# A minibinder against a MarR family regulator

A lone cysteine, the only one in the whole chain, sits on a helix near the start of our target, a DNA-binding transcriptional regulator of the MarR family. It marks one end of a largely hydrophobic surface bordered by charged residues, and that is where our 63-residue minibinder is modelled to lie.

Here is the target: MSTTEDPLALESQICFALAVASRSVIAAYRSVLEPLRLTHPQYLVMLALWQHETLPVKRVAEMLRLEPATVSPLIKRLETLGYVSRERSRQDERIVEVSLTAAGRDLRSSAESIPGTMMAKLGMDEAGLRSLHATMTELIAAVDAAESTTIRRASAAGSGDRAGAGDPGVGEPGAVGEPASRGA

And here is the starting design: DEDYDLDDYSDDELHEIMYRSYLRFYRRKYPGASPSRIRLLATMTNFYMAFGDLFAWLEERNQ

Co-folded model of the target and the binder:
């Protein structure tokens, strides 16, 4: 049945199954989130803020494993809805902070029923959710470990391209000693 | 001329936007990884985050 000599073939089957399942779960959230006027990604932003009250935009992005450019439109919509506000940090004007408003804080009580509702819709109990969490955590960790090992091997081998192109004469002492000020 | 309103996106479009962001995240984290490995990580993360509130809710109950 399986030729098993190509782990990428198995990983492709896993990717397909997970992609289909995630779209189905997100679609199931739609009716539950609509009364709150939230999309699923906006809901994830609110979850982070309900835990922390105020976060820099970059921290929200990091927690959700998203780029700031992806998160900024989500936050802008939440601000339009009146759930959050944005303000530049007093300490560093380059940092934009996102804070819950009173309405955003109050929205949490309306959302408290969502986990139970979703568990019922998905036919899951706590044991099933715990098993899913453990399985996904282990799978992500295993792939992360494999990629960390690959990076270490590539670095140890000294990449033939990097060794030839990254000649020490290009980098450190010569570059430092040759600013444009040769006597001008 | 107006900022994009993500409410104009379907669920499938939003799912794709999130997936592409996860791809970029993992490409930065693992710049030498194969495209299939990056897709696997991004797909698994997208699935994991679909359950994000349930996993957080589970953690609160374990305290």
């Amino acid at each position: 049945m399986s030729t098993t000599e190509d782990p990428l073939a198995l990983e492709s089957q896993i990717c397909f199954a997970l992609a289909v399942a995630s779209r189905s779960v997100i679609a199931a959230y739609r009716s539950v989130l609509e009364p709150l006027r939230l999309t699923h990604p906006q809901y994830l932003v609110m979850l982070a803020l309900w835990q922390h009250e105020t976060l820099p935009v970059k921290r929200v992005a990091e927690m959700l494993r998203l780029e700031p450019a992806t998160v900024s439109p989500l936050i802008k919509r939440l601000e339009t809805l009146g759930y959050v506000s944005r303000e530049r940090s007093r300490q560093d004007e380059r940092i934009v902070e996102v804070s819950l408003t009173a309405a955003g804080r109050d929205l949490r009580s309306s959302a408290e029923s969502i986990p139970g509702t979703m568990m019922a819709k998905l036919g899951m109990d706590e044991a099933g959710l715990r098993s899913l969490h453990a399985t996904m955590t282990e799978l992500i960790a295993a792939v992360d470990a494999a990629e960390s090992t690959t990076i270490r091997r590539a670095s140890a081998a000294g990449s033939g391209d990097r060794a030839g192109a990254g000649d020490p004469g290009v980098g450190e002492p010569g570059a430092v000693g040759e600013p444009a000020s040769r006597g001008a | 001329d107006e900022d994009y309103d993500l409410d104009d996106y379907s669920d499938d479009e939003l799912h794709e936007i999130m997936y592409r962001s996860y791809l970029r995240f993992y490409r930065r984290k693992y710049p030498g990884a194969s495209p299939s490995r990056i897709r696997l990580l991004a797909t698994m993360t997208n699935f994991y985050m679909a359950f994000g509130d349930l996993f957080a809710w589970l953690e609160e109950r374990n305290q």

All the structures and binding outcomes that follow come from computer prediction, and none from a laboratory measurement.

The binder has an acidic opening loop and three helices. Helix 1 runs from the target's Arg23 and Arg30 across to its Arg65–Glu67 loop. Helix 2 passes over that cysteine, Cys15, toward the target's Val25 and Leu132, while helix 3 lies against the target's Met119 and Leu129. Each candidate is made from the best design so far and compared with it, and every edit refers to the binder.

## Helix 2 and the hydrophobic surface

We begin with R28E/F47R/R61Q, which is predicted to bind much more weakly. Phe47, in helix 2, lies among the target's Leu18, Ala21, Ser22, Leu132 and Met136. Arginine there loses Leu132 and Met136 and brings a positive charge close to the target's Arg23. Meanwhile, Glu28 in helix 1 gives up a salt bridge to the target's Glu67, and Gln61 in helix 3 gives up one to its Glu126. A charge in a greasy pocket is a likely culprit, but we cannot separate it from the other edits.

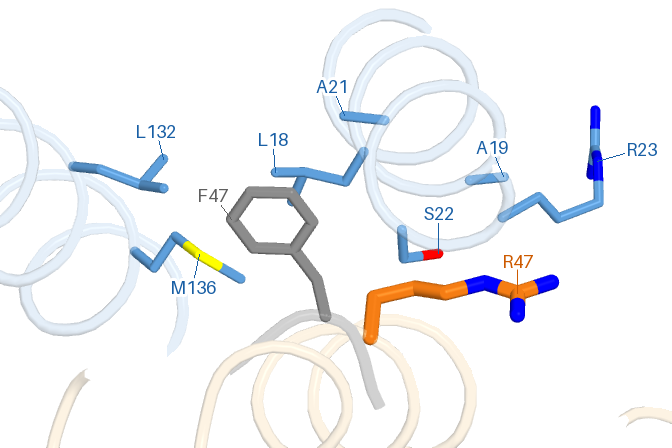
F47R near the target's Leu18, Ser22, Arg23, Leu132 and Met136, with the old side chain gray, the new one orange and target residues blue. Dashes in these pictures mark polar contacts in a single prediction; the text goes by what most predictions agree on, which may be fewer bonds.

With R39K, also in helix 2, the modelled interaction stays about the same. Arginine and lysine both just graze the target's Cys15. The charge is preserved and there is little contact to lose, so we keep the starting design.

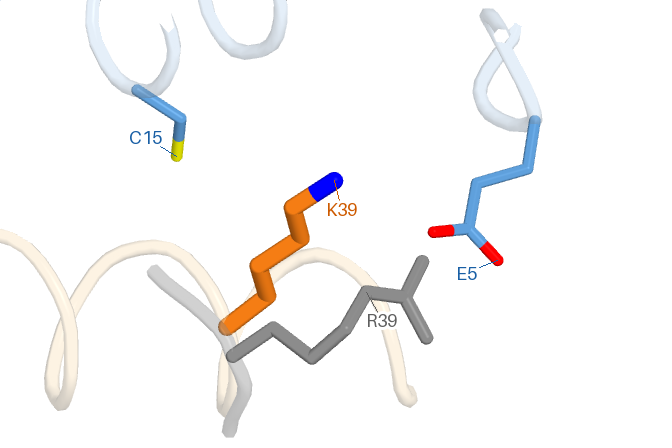
R39K with the target's Glu5 and Cys15.

## The opening loop, with excursions along the helices

D5E leaves predicted binding essentially unchanged. Asp5, in the opening loop, forms a salt bridge with the target's Arg77, whereas the longer glutamate finds no lasting partner. That bridge seems to be worth little, perhaps because it is exposed to water.

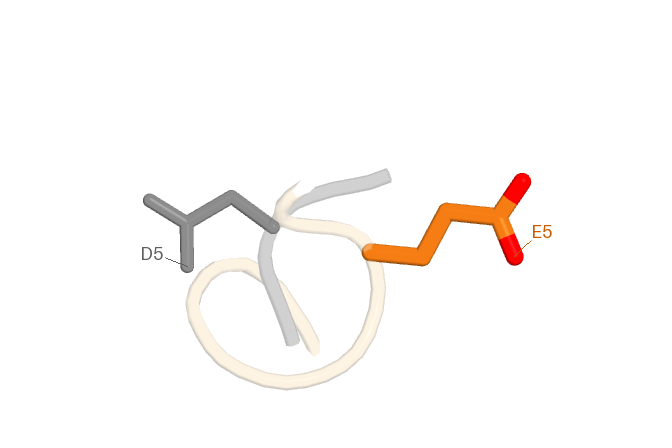
D5E, with the old binder laid onto the new pose and no target residue near enough to draw.

Next door, Y4F is predicted to bind more tightly. Tyr4 has no settled contact with the target, while phenylalanine rests against the target's Pro73. Removing the hydroxyl makes the ring more hydrophobic, and aromatic rings sit well against proline, which plausibly explains the gain. This becomes the best design so far, and we carry Phe4 forward.

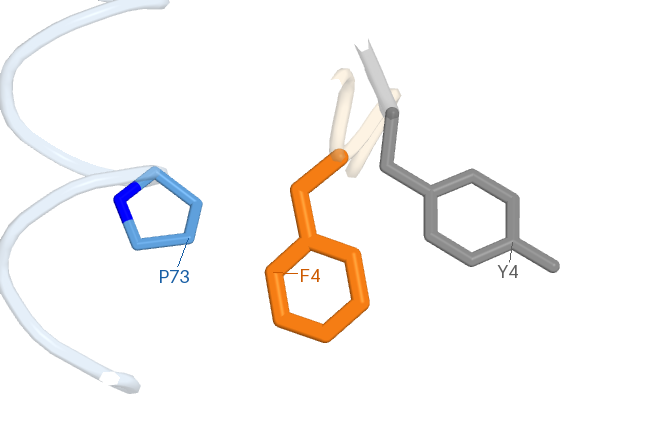
Y4F beside the target's Pro73.

For L6D/F47A/Y48G, the modelled interaction gets far weaker. In the loop, Leu6 trades contact with the target's Leu74 for an aspartate that hydrogen-bonds to its Gln42 and lies along its Arg77. In helix 2, Ala47 retains only the target's Leu18 from the phenylalanine's pocket. Gly48 loses the tyrosine's hydrogen bond to the target's His133 and its contact with Ile140. Removing neighbouring rings probably leaves a hollow, and glycine also tends to destabilize helices, though no single edit can be blamed.

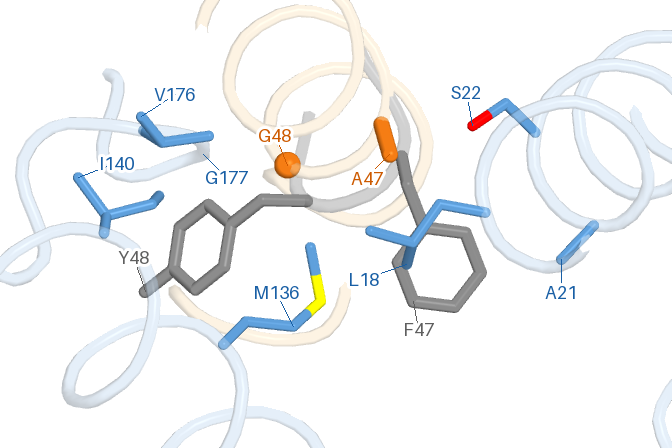
F47A/Y48G with the target's Leu18, Ala21, Ser22, Met136 and Ile140.

E2D makes no appreciable difference to the prediction. Near the tip of the loop, neither acid holds on to the target, so shortening the side chain has little to disturb.

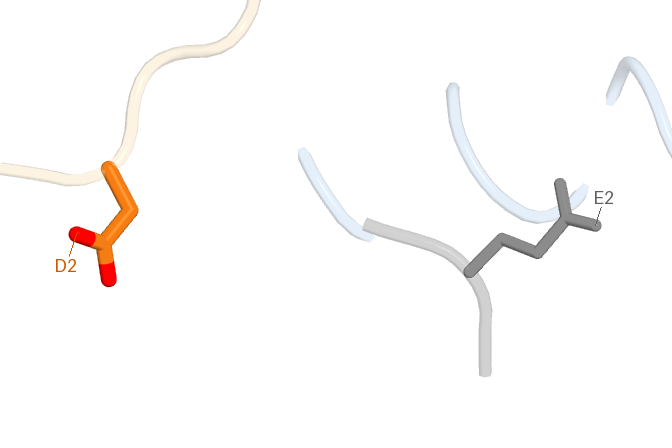
E2D, showing the old binder superposed on the new pose, with no target residue in drawing range.

At the far end of helix 3, N62K is predicted to bind about as well as the best design so far. Asparagine only brushes the target's Arg130, and so does lysine. The added positive charge probably stays too far out in solvent to be repelled much.

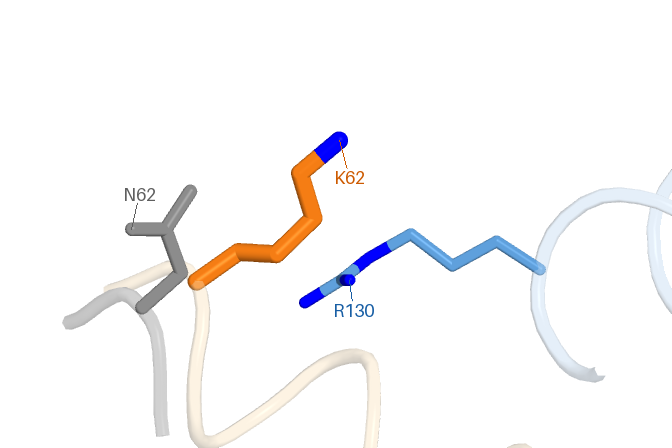
N62K near the target's Arg130.

Back in the loop, D7N also leaves the modelled interaction level. Asp7 forms a salt bridge with the target's Arg77, and asparagine lies against the same residue and hydrogen-bonds to it. A neutral polar group appears to be enough here. Phe4 remains our only retained edit.

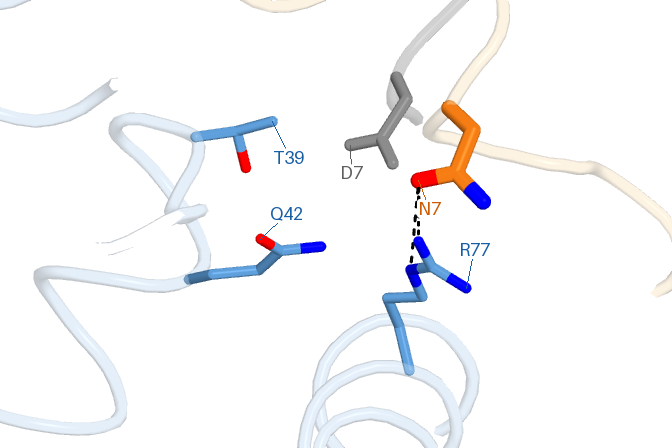
D7N with the target's Thr39, Gln42 and Arg77.

## The target's Arg65 loop and the surface around Val25

Predicted binding holds steady with F25W. Phe25, in helix 1, leans on the target's Arg65, and tryptophan extends that contact to its Leu66. A flat ring suits the side of an arginine, but a larger ring brings no evident benefit, so phenylalanine stays.

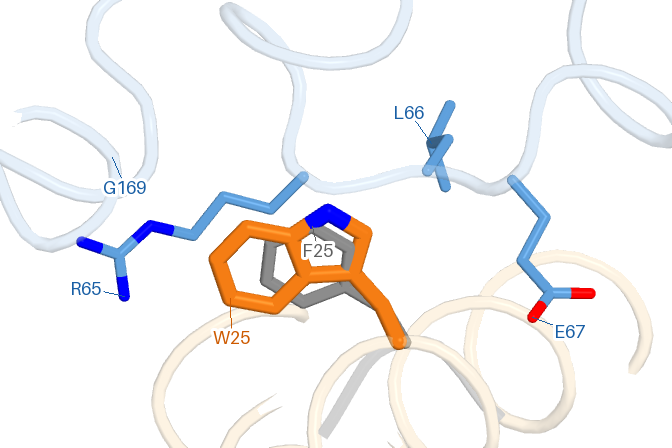
F25W against the target's Arg65, Leu66 and Glu67.

With F51S, the design is predicted to bind far more weakly. Phe51, in helix 2, nestles among the target's Val25, Leu122 and Leu132, and its backbone hydrogen-bonds to the target's Tyr29. Serine loses that bond and scarcely reaches Val25. Farther away, the binder's Ser21 lets go of the target's Thr70. Because this is a lone edit, we can assign the loss to position 51, most likely because a small polar side chain cannot fill a hydrophobic pocket.

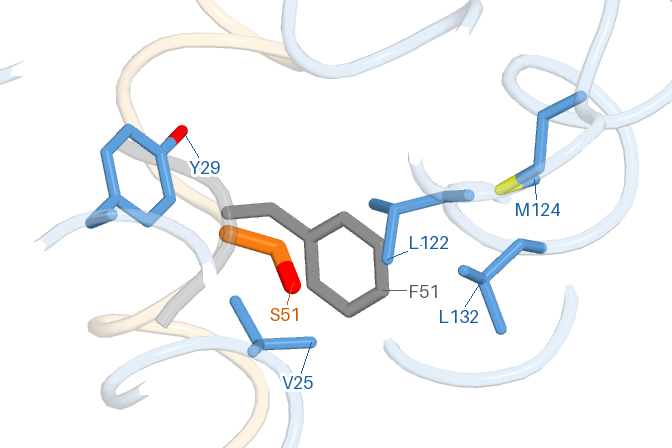
F51S among the target's Val25, Tyr29, Leu122 and Leu132.

K29Q, at the end of helix 1, has no clear effect on the modelled interaction. Lys29 sits near the target's Arg65, positive beside positive. Glutamine removes that pairing and makes only glancing contact with the target's Ile151. The repulsion was presumably mild, and we keep the lysine.

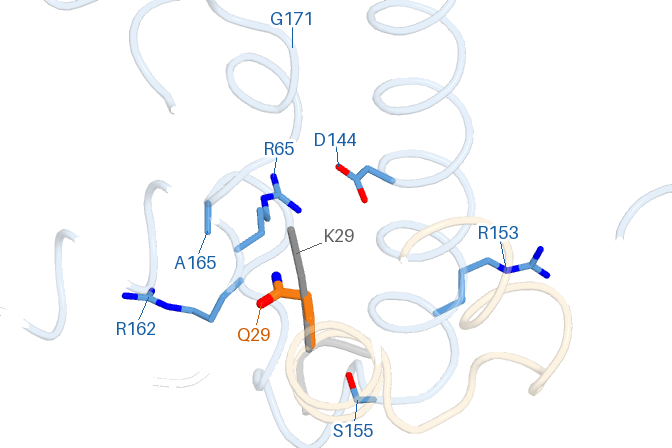
K29Q with nearby target residues, including Arg65 and Asp144.

## The helical faces

The candidate D7E/Y48D/A56F is predicted to bind much more weakly. Glu7 preserves the loop's salt bridge to the target's Arg77. In helix 3, Phe56 reaches the target's Leu47 and Gln51, where alanine had no stable contact. In helix 2, Asp48 still hydrogen-bonds to the target's His133, but touches its Met136 in place of Ile140. Replacing a ring with a charge beside these hydrophobic residues may be costly, although the bulk of Phe56 could also be responsible. Notice that a preserved hydrogen bond and added contacts do not guarantee a good outcome.

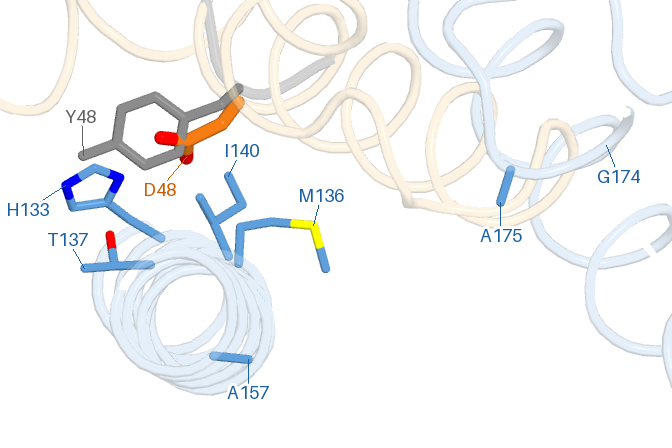
Y48D with the target's His133, Met136, Thr137 and Ile140.

With H15W/Y22R/R37T, the modelled interaction gets stronger. In helix 1, Trp15 keeps the histidine's hydrogen bond to the target's Ser22 and its contact with Arg23, while exchanging Ile26 for Ala19. Arg22 lies along the target's Arg65 and Leu66, as tyrosine did, and adds a hydrogen bond to the backbone of its Leu64. In helix 2, Thr37 gives up salt bridges to the target's Glu11 and Glu147 but still touches Glu147. The binder's Glu16 also gains a salt bridge to the target's Arg23.

The broader ring and the new backbone bond may both help, but the credit belongs to the group. All three edits join Phe4 in the best design so far.

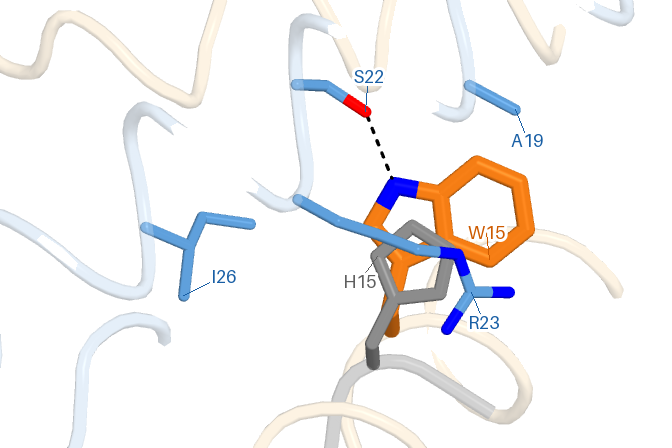
H15W with the target's Ala19, Ser22, Arg23 and Ile26.

## Helix 1 along the rim

F25Y is predicted to bind about as tightly as this new reference. The ring stays against the target's Arg65, and the tyrosine adds a hydrogen bond to its Glu62. At an exposed edge, such a bond may simply replace one made with water.

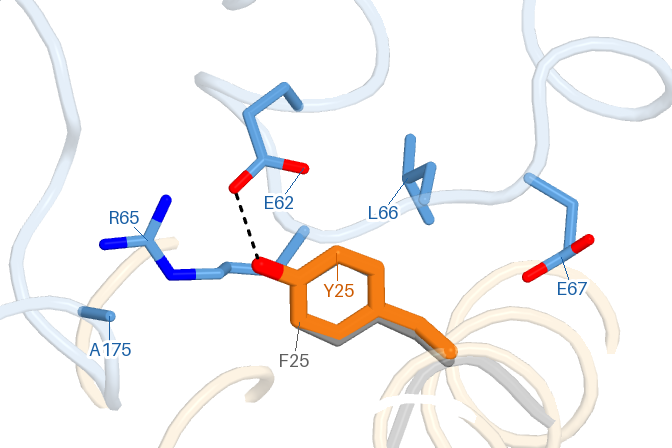
F25Y beside the target's Glu62, Arg65, Leu66 and Glu67.

R20K leaves the prediction much as it was. Neither side chain at this helix 1 position engages the target consistently, and the charge is the same, so the flat result is unsurprising.

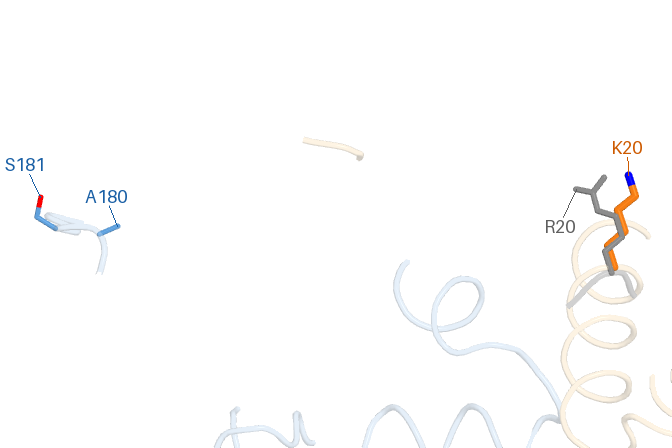
R20K with the target's Ala180 and Ser181.

Taken together, D11I/W15Q/F25W produce no real shift in predicted binding. Ile11 replaces a salt bridge to the target's Arg30 with nonpolar contact across its Ile26, Ala27 and Arg30. Gln15 touches the target's Ile26 but loses the tryptophan's contacts, and the binder's Glu16 parts from the target's Arg23. Trp25 spreads over the target's Glu62, Arg65 and Leu66. Gains and losses may cancel, but Trp15 is evidently not indispensable in this setting. None of these edits is kept.

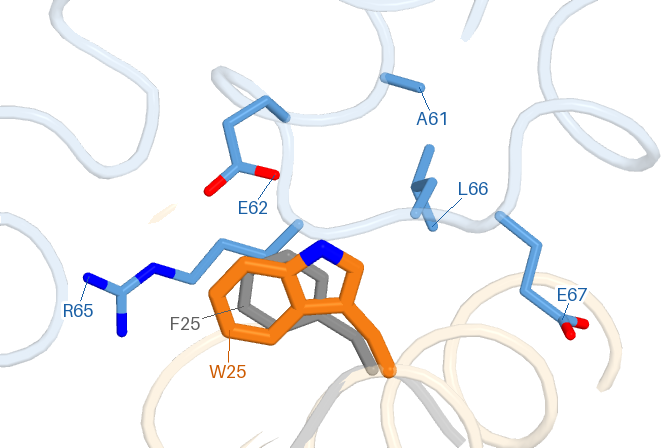
F25W with the target's Glu62, Arg65, Leu66 and Glu67.

## The Met136 pocket and the loop near Leu74

With F47L in helix 2, the modelled interaction is about as strong as before. Leucine keeps the target's Ala21, Ser22 and Met136, though it no longer reaches Leu18 or Leu132. Compare this with the candidates carrying arginine or alanine here: the position seems to need reasonable hydrophobic bulk, but not necessarily a ring. We stay with phenylalanine.

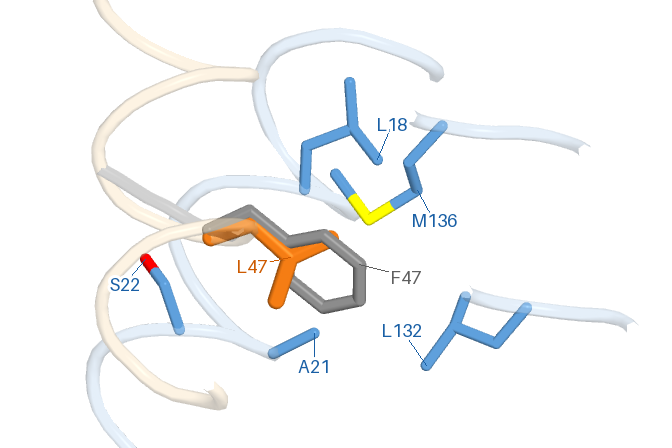
F47L among the target's Leu18, Ala21, Ser22, Leu132 and Met136.

L6T, in the opening loop, is predicted to bind much like the best design so far. In that design Leu6 only skims the target's Thr39, while threonine hydrogen-bonds to its Gln42 and touches its Leu74. The contacts do not explain why nothing is gained, and the edit is not retained.

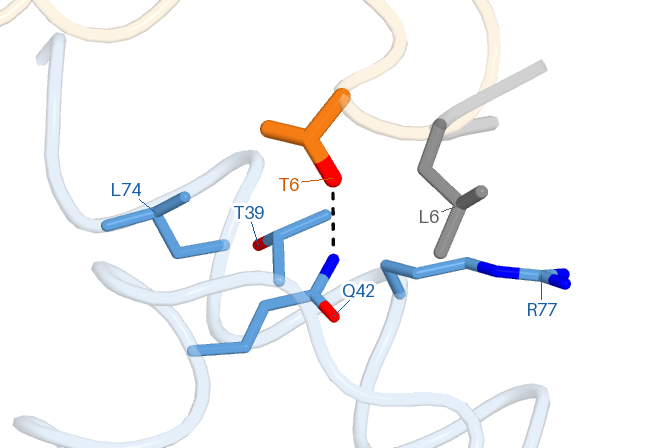
L6T, with the old binder laid onto the new pose, near the target's Thr39, Gln42, Leu74 and Arg77.

## What this target wants from a binder

The best design overall carries Y4F/H15W/Y22R/R37T. It is predicted to bind far more tightly than the starting design, and its interface is modelled with confidence.

Here is its sequence: DEDFDLDDYSDDELWEIMYRSRLRFYRRKYPGASPSTIRLLATMTNFYMAFGDLFAWLEERNQ

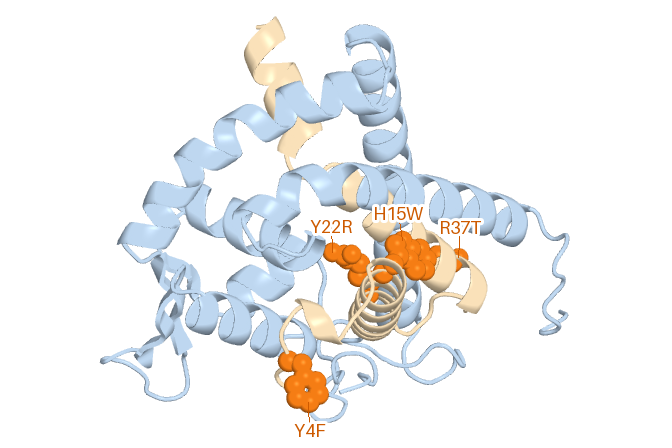
The whole final complex, with the target pale blue, the binder pale orange and the side chains that differ from the start as orange spheres.

Above all, the predictions favor a well-filled hydrophobic face on binder helix 2. The clearest case is Phe51, against the target's Val25, Leu122 and Leu132. Position 47 accepts phenylalanine or leucine. Tyr48, beside the target's His133 and Met136, looks worth keeping, although it changes only alongside other edits. The binder's Leu40, Met44, Leu54, Phe55 and Trp57 extend this nonpolar contact, but their roles are untested.

Around that core, the predictions favor phenylalanine over tyrosine at binder position 4, even though its contact with the target's Pro73 does not persist in the final model. They favor Trp15, Arg22 and Thr37 as a set, and accept phenylalanine, tyrosine or tryptophan at position 25, against the target's Arg65.

What they discourage is a small polar residue at binder position 51 and, less certainly, tiny or charged residues at 47 and 48. Swapping one polar side chain for another at the exposed edges changes little. A binder for this target is expected to do best by keeping the hydrophobic pockets filled and then refining the fit around them.